# Editing a nanobody against antibiotic biosynthesis monooxygenase

The target was antibiotic biosynthesis monooxygenase from Pseudomonadota.

Target sequence: MTLHAFATITPKPAHFDDARAAICNIVQRTRDETGCLAFNLLENRDQGTLHLSENWADRPALDAHYAKDYTKEVFAQYEDWLAEPVAITFMQAVEVA

Starting nanobody, numbered sequentially along the chain: EVQLVESGGGLVQPGGSLRLSCAASGFLSDFNAVAWYRQAPGKGRELVAGIFLKPIHIYADSVKGRFTISRDNAKNTLYLQMNSLRPEDTAVYYCAADYGFLADVDNIDHWGQGTLVTVSS

Backbone model:
């Protein structure tokens, strides 16, 4: 039922800080969305990548996030800033007793 | 009304490559998600690869590193490059376009008719 997603964002070097700032600007609004259980922005400056670790209550919550104007605006800006497409992997939690 | 037509399927030996094409009669850029699904004999349709919100590419774990999804907006065509093919990749491959985000196979807005890929020695 809950969704775990991990995104890897690879900006062009000249646009790393632009890409980072665009996500930073939406982190709190995203965390406030109904069904957002976790939304964490991580960076690896040595490799030039940004990462998002996300947890959503269900698929409708994630779809609503992708439909937000501020989310769409970030990905519209990313068309010119990315060295590679954003890679998203959906994952399952490992249950630990 | 959008129509999707797949091509490029065929018989190929293990380790070989194929490139699938999906030509659309409407603009693929109008959809939030475009994707390739496949259906092996006796199984349901499963997501192979998708493009969300233009810059986001997703892949099933079983095809990562071997398959590459891409789109040519000028030709209004979605592609799937399949390398290092295995017998378990044998399936009918379908192009899909969705105004949502591929949440439920039964509610996908548009499907192609499919193209058969057979991987056999």

Nothing was measured in a lab: every structure and outcome here was a computed prediction.

(1) The first mutant changed binder Leu53 to Ile in the CDR2 loop, where leucine lay against target Tyr66 and Phe75. Introducing this edit gave looser predicted binding. The mutant could not be placed reliably on the target, so a poor fit of isoleucine's branch near the backbone was only a possibility.

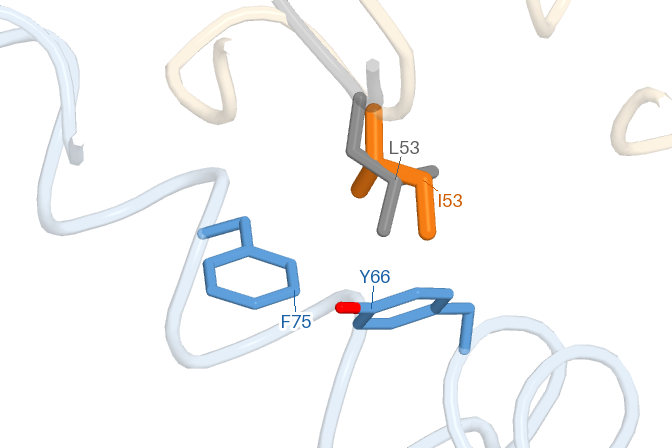
Leu53 to Ile beside target Tyr66 and Phe75, with the old side chain gray, the new one orange and target residues blue. Dashes in these pictures mark polar contacts in a single prediction; the text follows the consensus of the predictions, so the two can differ.

(2) Binder Phe52 to Asp replaced a CDR2 ring that rested on target Tyr66. In summary, the prediction was a setback. No dependable binding geometry emerged, though a charge beside an aromatic surface may have been costly.

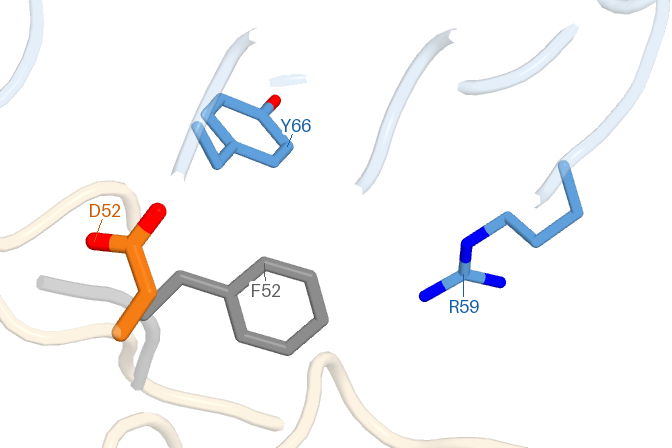
Phe52 to Asp, laid onto the parent's pose, near target Arg59 and Tyr66.

(3) Binder Leu53 to Val shortened the side chain touching target Tyr66 and Phe75. When binding was assessed, the mutant was predicted to bind less strongly than the parent sequence. Its placement was uncertain, but valine branches at the beta carbon as isoleucine does, suggesting that greasiness alone was insufficient here.

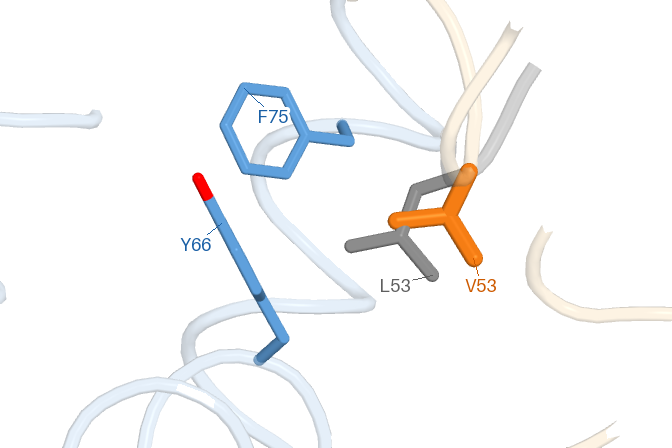
Leu53 to Val, laid onto the parent's pose, near target Tyr66 and Phe75.

(4) Binder His57 to Ile altered a CDR2 residue that touched target Pro85 and formed backbone hydrogen bonds with the target strand at Val86 and Ile88. The mutant was predicted to bind worse. Without a trustworthy structure, the contacts offered no explanation.

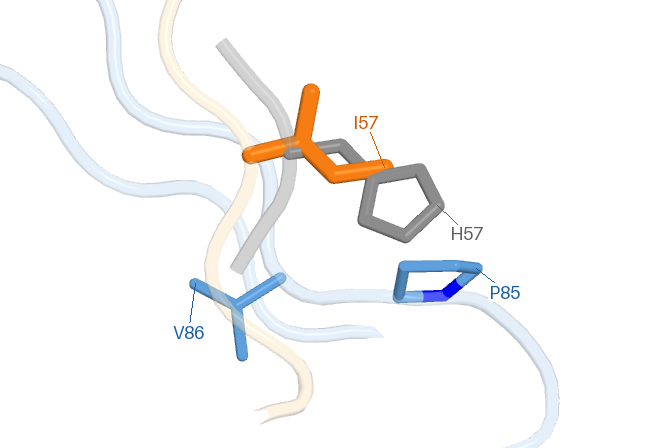
His57 to Ile beside target Pro85 and Val86.

(5) Binder Pro55 to Val changed a CDR2 residue that met target Phe75 and hydrogen-bonded, backbone to backbone, with Val86. Of the parent sequence and the mutant, the better predicted binder was the mutant, by far. Valine kept those contacts and added target Glu79 and Leu82, probably filling the space between helix and strand more fully. The edit was carried forward.

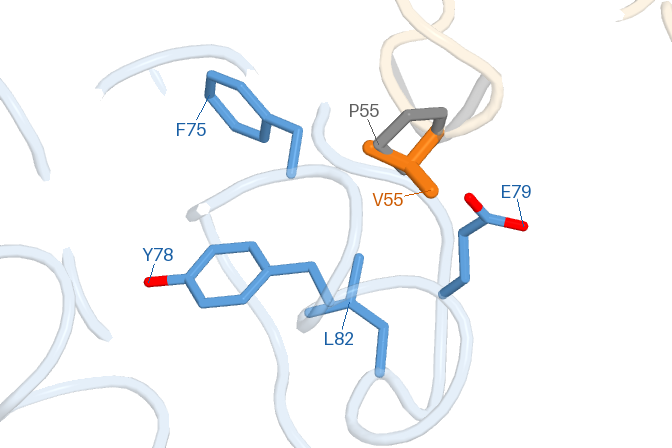
Pro55 to Val among target Phe75, Tyr78, Glu79 and Leu82.

(6) Binder Phe52 to Ile exchanged the ring on target Tyr66 for a smaller hydrophobic group. With this edit introduced, predicted binding tightened, and the mutant became the parent sequence. Isoleucine made no persistent target contact, so direct contacts did not explain the gain.

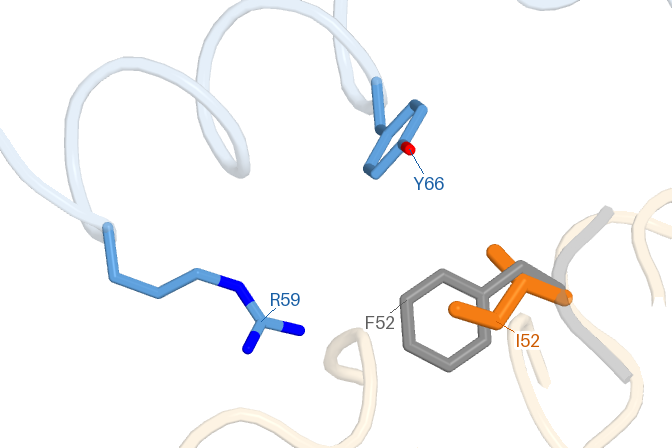
Phe52 to Ile near target Arg59 and Tyr66.

(7) Binder Leu53 to Ile and His57 to Thr came together. Leucine had touched target Tyr66, Lys72 and Phe75, while histidine met Pro85 and the Val86 backbone. The pair amounted to a large predicted setback. Threonine kept histidine's contacts and added a backbone bond to target Ile88, but isoleucine lost Lys72. That loss may have mattered, although neither edit was isolated in this parent.

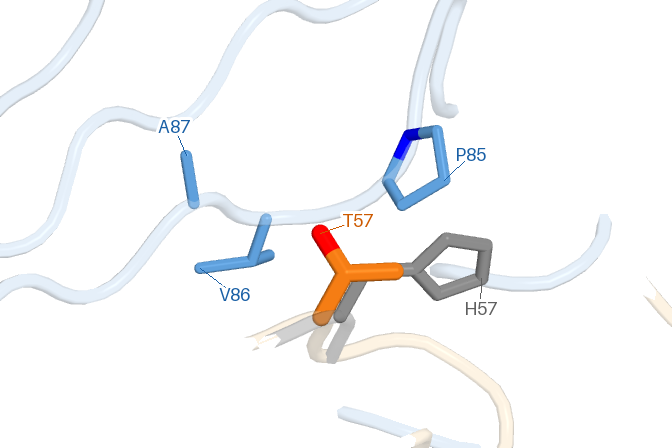
His57 to Thr beside target Pro85, Val86 and Ala87.

(8) Binder Leu102 to Ile altered a CDR3 residue that only grazed target Arg59. On assessment, the mutant's computed binding was far weaker than the parent's. Isoleucine contacted target Arg59, Leu62, Tyr66 and Phe90, with a backbone hydrogen bond to Asp63. However, binder Leu53 and Lys54 lost their packing against target Lys72 and Glu79, and binder Phe101 lost its bond to Arg59. The new contacts apparently displaced more useful ones.

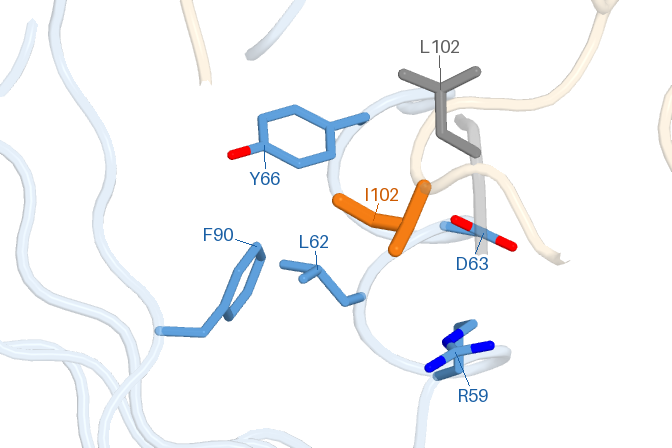
Leu102 to Ile, with the old binder laid onto the new pose, among target Arg59, Leu62, Asp63, Tyr66 and Phe90.

(9) Binder Phe101 to Trp enlarged a CDR3 residue that lay along target Asp63, Tyr66 and Ala67 and made a backbone hydrogen bond to Arg59. The mutant was predicted to bind far worse. Tryptophan reached target Lys72 but lost the Arg59 bond. CDR2 gained contact with target Ile88 while losing packing at Tyr66, Glu79 and Val86, suggesting that the larger ring shifted the binder.

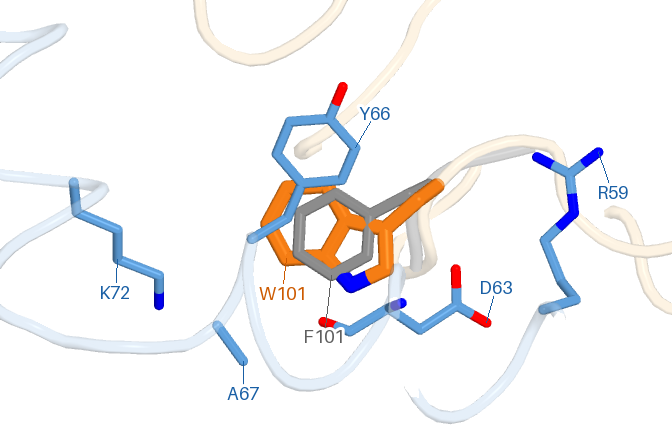
Phe101 to Trp among target Arg59, Asp63, Tyr66, Ala67 and Lys72.

(10) Binder Ile58 to Glu put a charge where CDR2 brushed target Ile88. Between parent and mutant, neither was the clearly better predicted binder, and the parent was retained. Glutamate formed a salt bridge with target Arg59 and rested against Ile88 and Phe90, while binder Ala103 lost contact with Arg59. The cost of stripping water from the charge may have offset the gains.

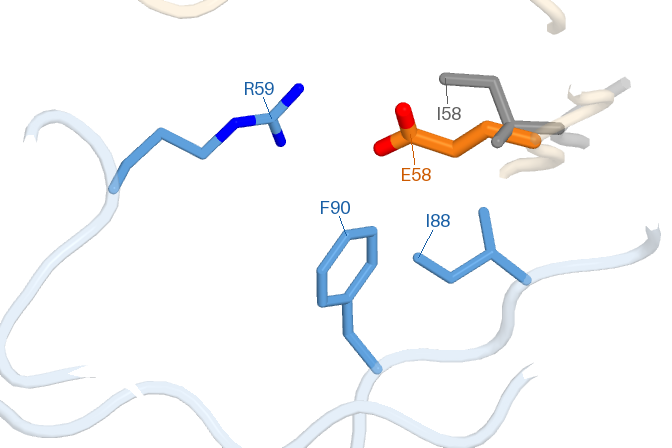
Ile58 to Glu near target Arg59, Ile88 and Phe90.

(11) Binder Phe101 to Lys and Ala103 to Trp removed the ring on target Asp63, Tyr66 and Ala67 and enlarged a CDR3 residue touching Arg59. Introducing both loosened predicted binding. Lysine only skimmed target Asp63, whereas tryptophan met Arg59, Asp63 and Phe90. The new ring perhaps could not compensate for the old one, but the effects were not separable.

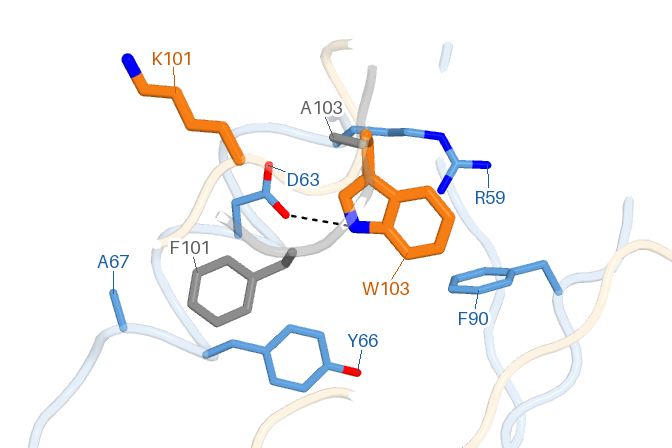
Phe101 to Lys and Ala103 to Trp near target Arg59, Asp63, Tyr66, Ala67 and Phe90.

(12) Binder Ile58 to Leu and Ala103 to Gly changed residues that grazed target Ile88 and leaned on Arg59, respectively. In sum, the prediction was an improvement, and both edits were carried forward. Leucine lightly touched target Ile88 and Phe90, as glycine did Arg59 and Asp63. Elsewhere, binder Ile52 gained target Tyr66, and binder His57 regained its backbone bond to Ile88. The loops may have settled better, but those gains also appeared in unimproved mutants, and neither edit could be credited alone.

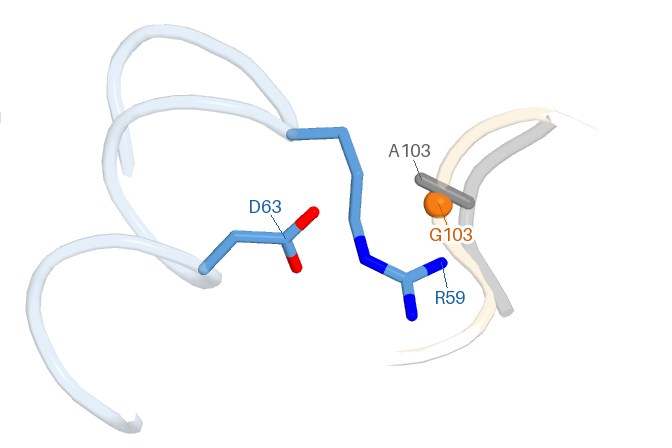
Ala103 to Gly beside target Arg59 and Asp63.

(13) Binder Leu53 to Phe placed a ring where leucine met target Tyr66, Lys72 and Phe75. Assessed against the parent sequence, the mutant was expected to bind less strongly. Phenylalanine kept the same partners, but binder Ile52 and Ile56 lost target Tyr66, and binder Lys54 lost its packing against Glu79. The added bulk probably pushed its neighbours away.

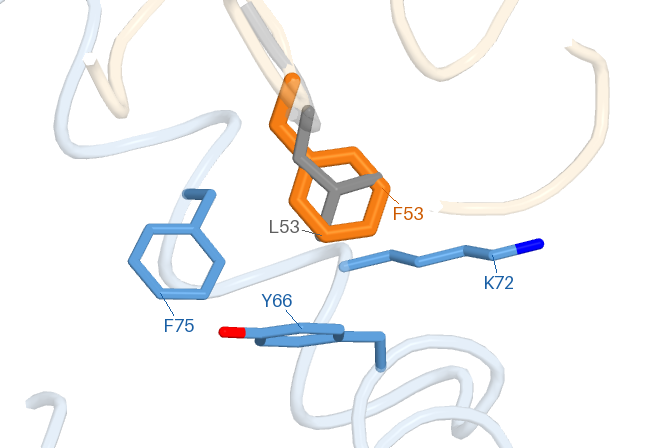
Leu53 to Phe among target Tyr66, Lys72 and Phe75.

(14) Binder Ile52 to Gln and Leu102 to Trp replaced residues that rested on target Tyr66 and brushed Arg59, respectively. The mutant was predicted to bind far worse. Both contacts persisted, although binder Leu53 lost target Lys72. So small a change did not readily explain the drop or show which edit caused it.

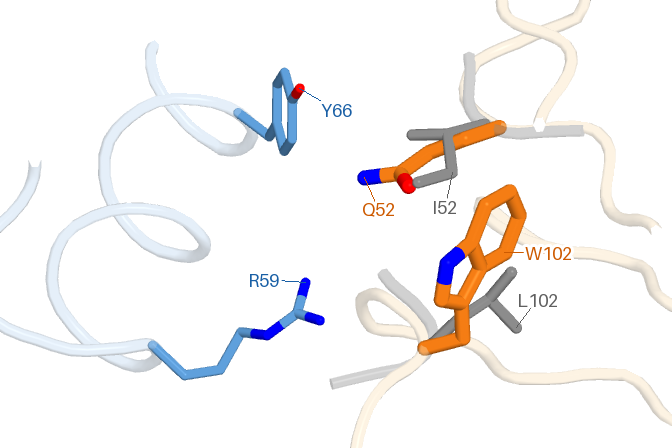
Ile52 to Gln and Leu102 to Trp near target Arg59 and Tyr66.

(15) Binder Gly103 to Arg added a long, positive side chain where glycine had lightly touched target Arg59 and Asp63. Of the two sequences, the better predicted binder was the parent. The new arginine lay against target Arg59, and binder Ile52 lost Tyr66. Crowding or repulsion between like charges was a plausible cause.

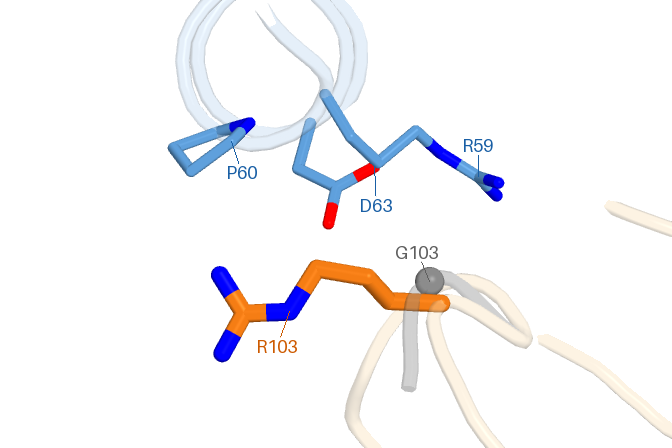
Gly103 to Arg beside target Arg59, Pro60 and Asp63.

(16) Binder Asn32 to Leu changed a polar CDR1 residue that just reached target Lys72. The predicted result was a large setback. Leucine settled on target Tyr66, and binder Phe101 traded target Ala67 for Leu62 and Phe90. Binder Leu53 lost target Lys72, and framework Lys64 lost its hydrogen bond to target Thr89. The new hydrophobic contact seemingly pulled the interface out of alignment.

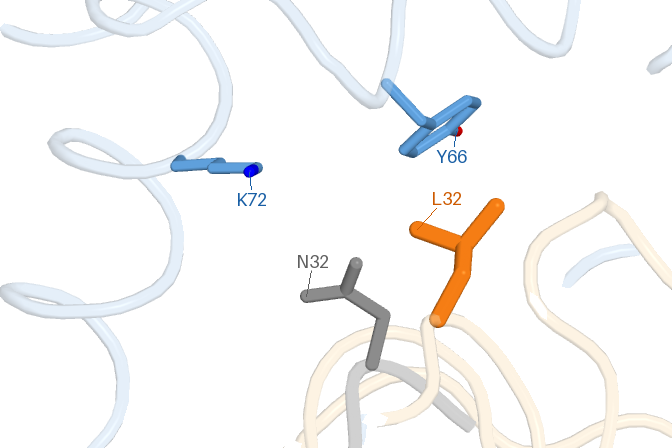
Asn32 to Leu near target Tyr66 and Lys72.

The best design was mutant 12, which carried Phe52 to Ile, Pro55 to Val, Ile58 to Leu and Ala103 to Gly. Its interface was modelled with confidence, and it was predicted to bind far better than the starting nanobody.

Final sequence: EVQLVESGGGLVQPGGSLRLSCAASGFLSDFNAVAWYRQAPGKGRELVAGIILKVIHLYADSVKGRFTISRDNAKNTLYLQMNSLRPEDTAVYYCAADYGFLGDVDNIDHWGQGTLVTVSS

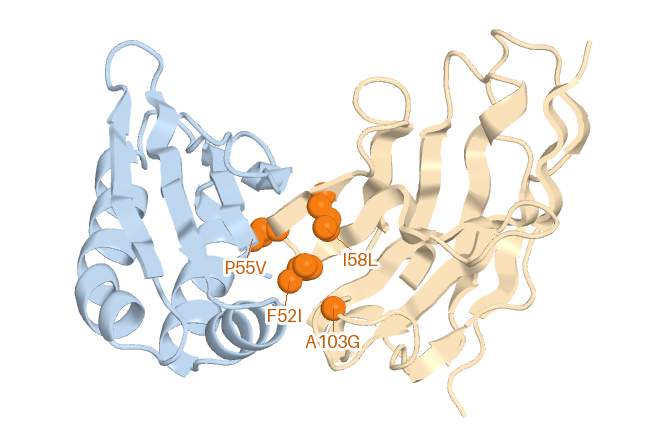
The final complex, with the target pale blue, the binder pale orange and side chains that differ from the start as orange spheres.

The predictions favored an interface carried mainly by CDR2. The backbones of binder Val55 and His57 paired with the target strand at Val86 and Ile88, while binder Ile52, Leu53 and Ile56 together covered target Tyr66 and Phe75. Binder Lys54 rested against target Glu79, and binder Lys64 hydrogen-bonded to target Thr89. From CDR3, Phe101 held the target helix around Asp63, Tyr66 and Ala67.

The preferred binder side chains were mostly hydrophobic, but specific in shape. Valine suited position 55, reaching target Phe75, Tyr78, Glu79 and Leu82, while isoleucine suited 52, leucine 53 and phenylalanine 101. Leu58 and Gly103 were favored as a pair, and Asn32, His57 and Leu102 were best left unchanged among the options tried. The predictions disfavored aspartate at 52, beta-branched residues or phenylalanine at 53, tryptophan at 101 and arginine at 103. Above all, they disfavored edits that made new contacts at the expense of the established CDR2 packing.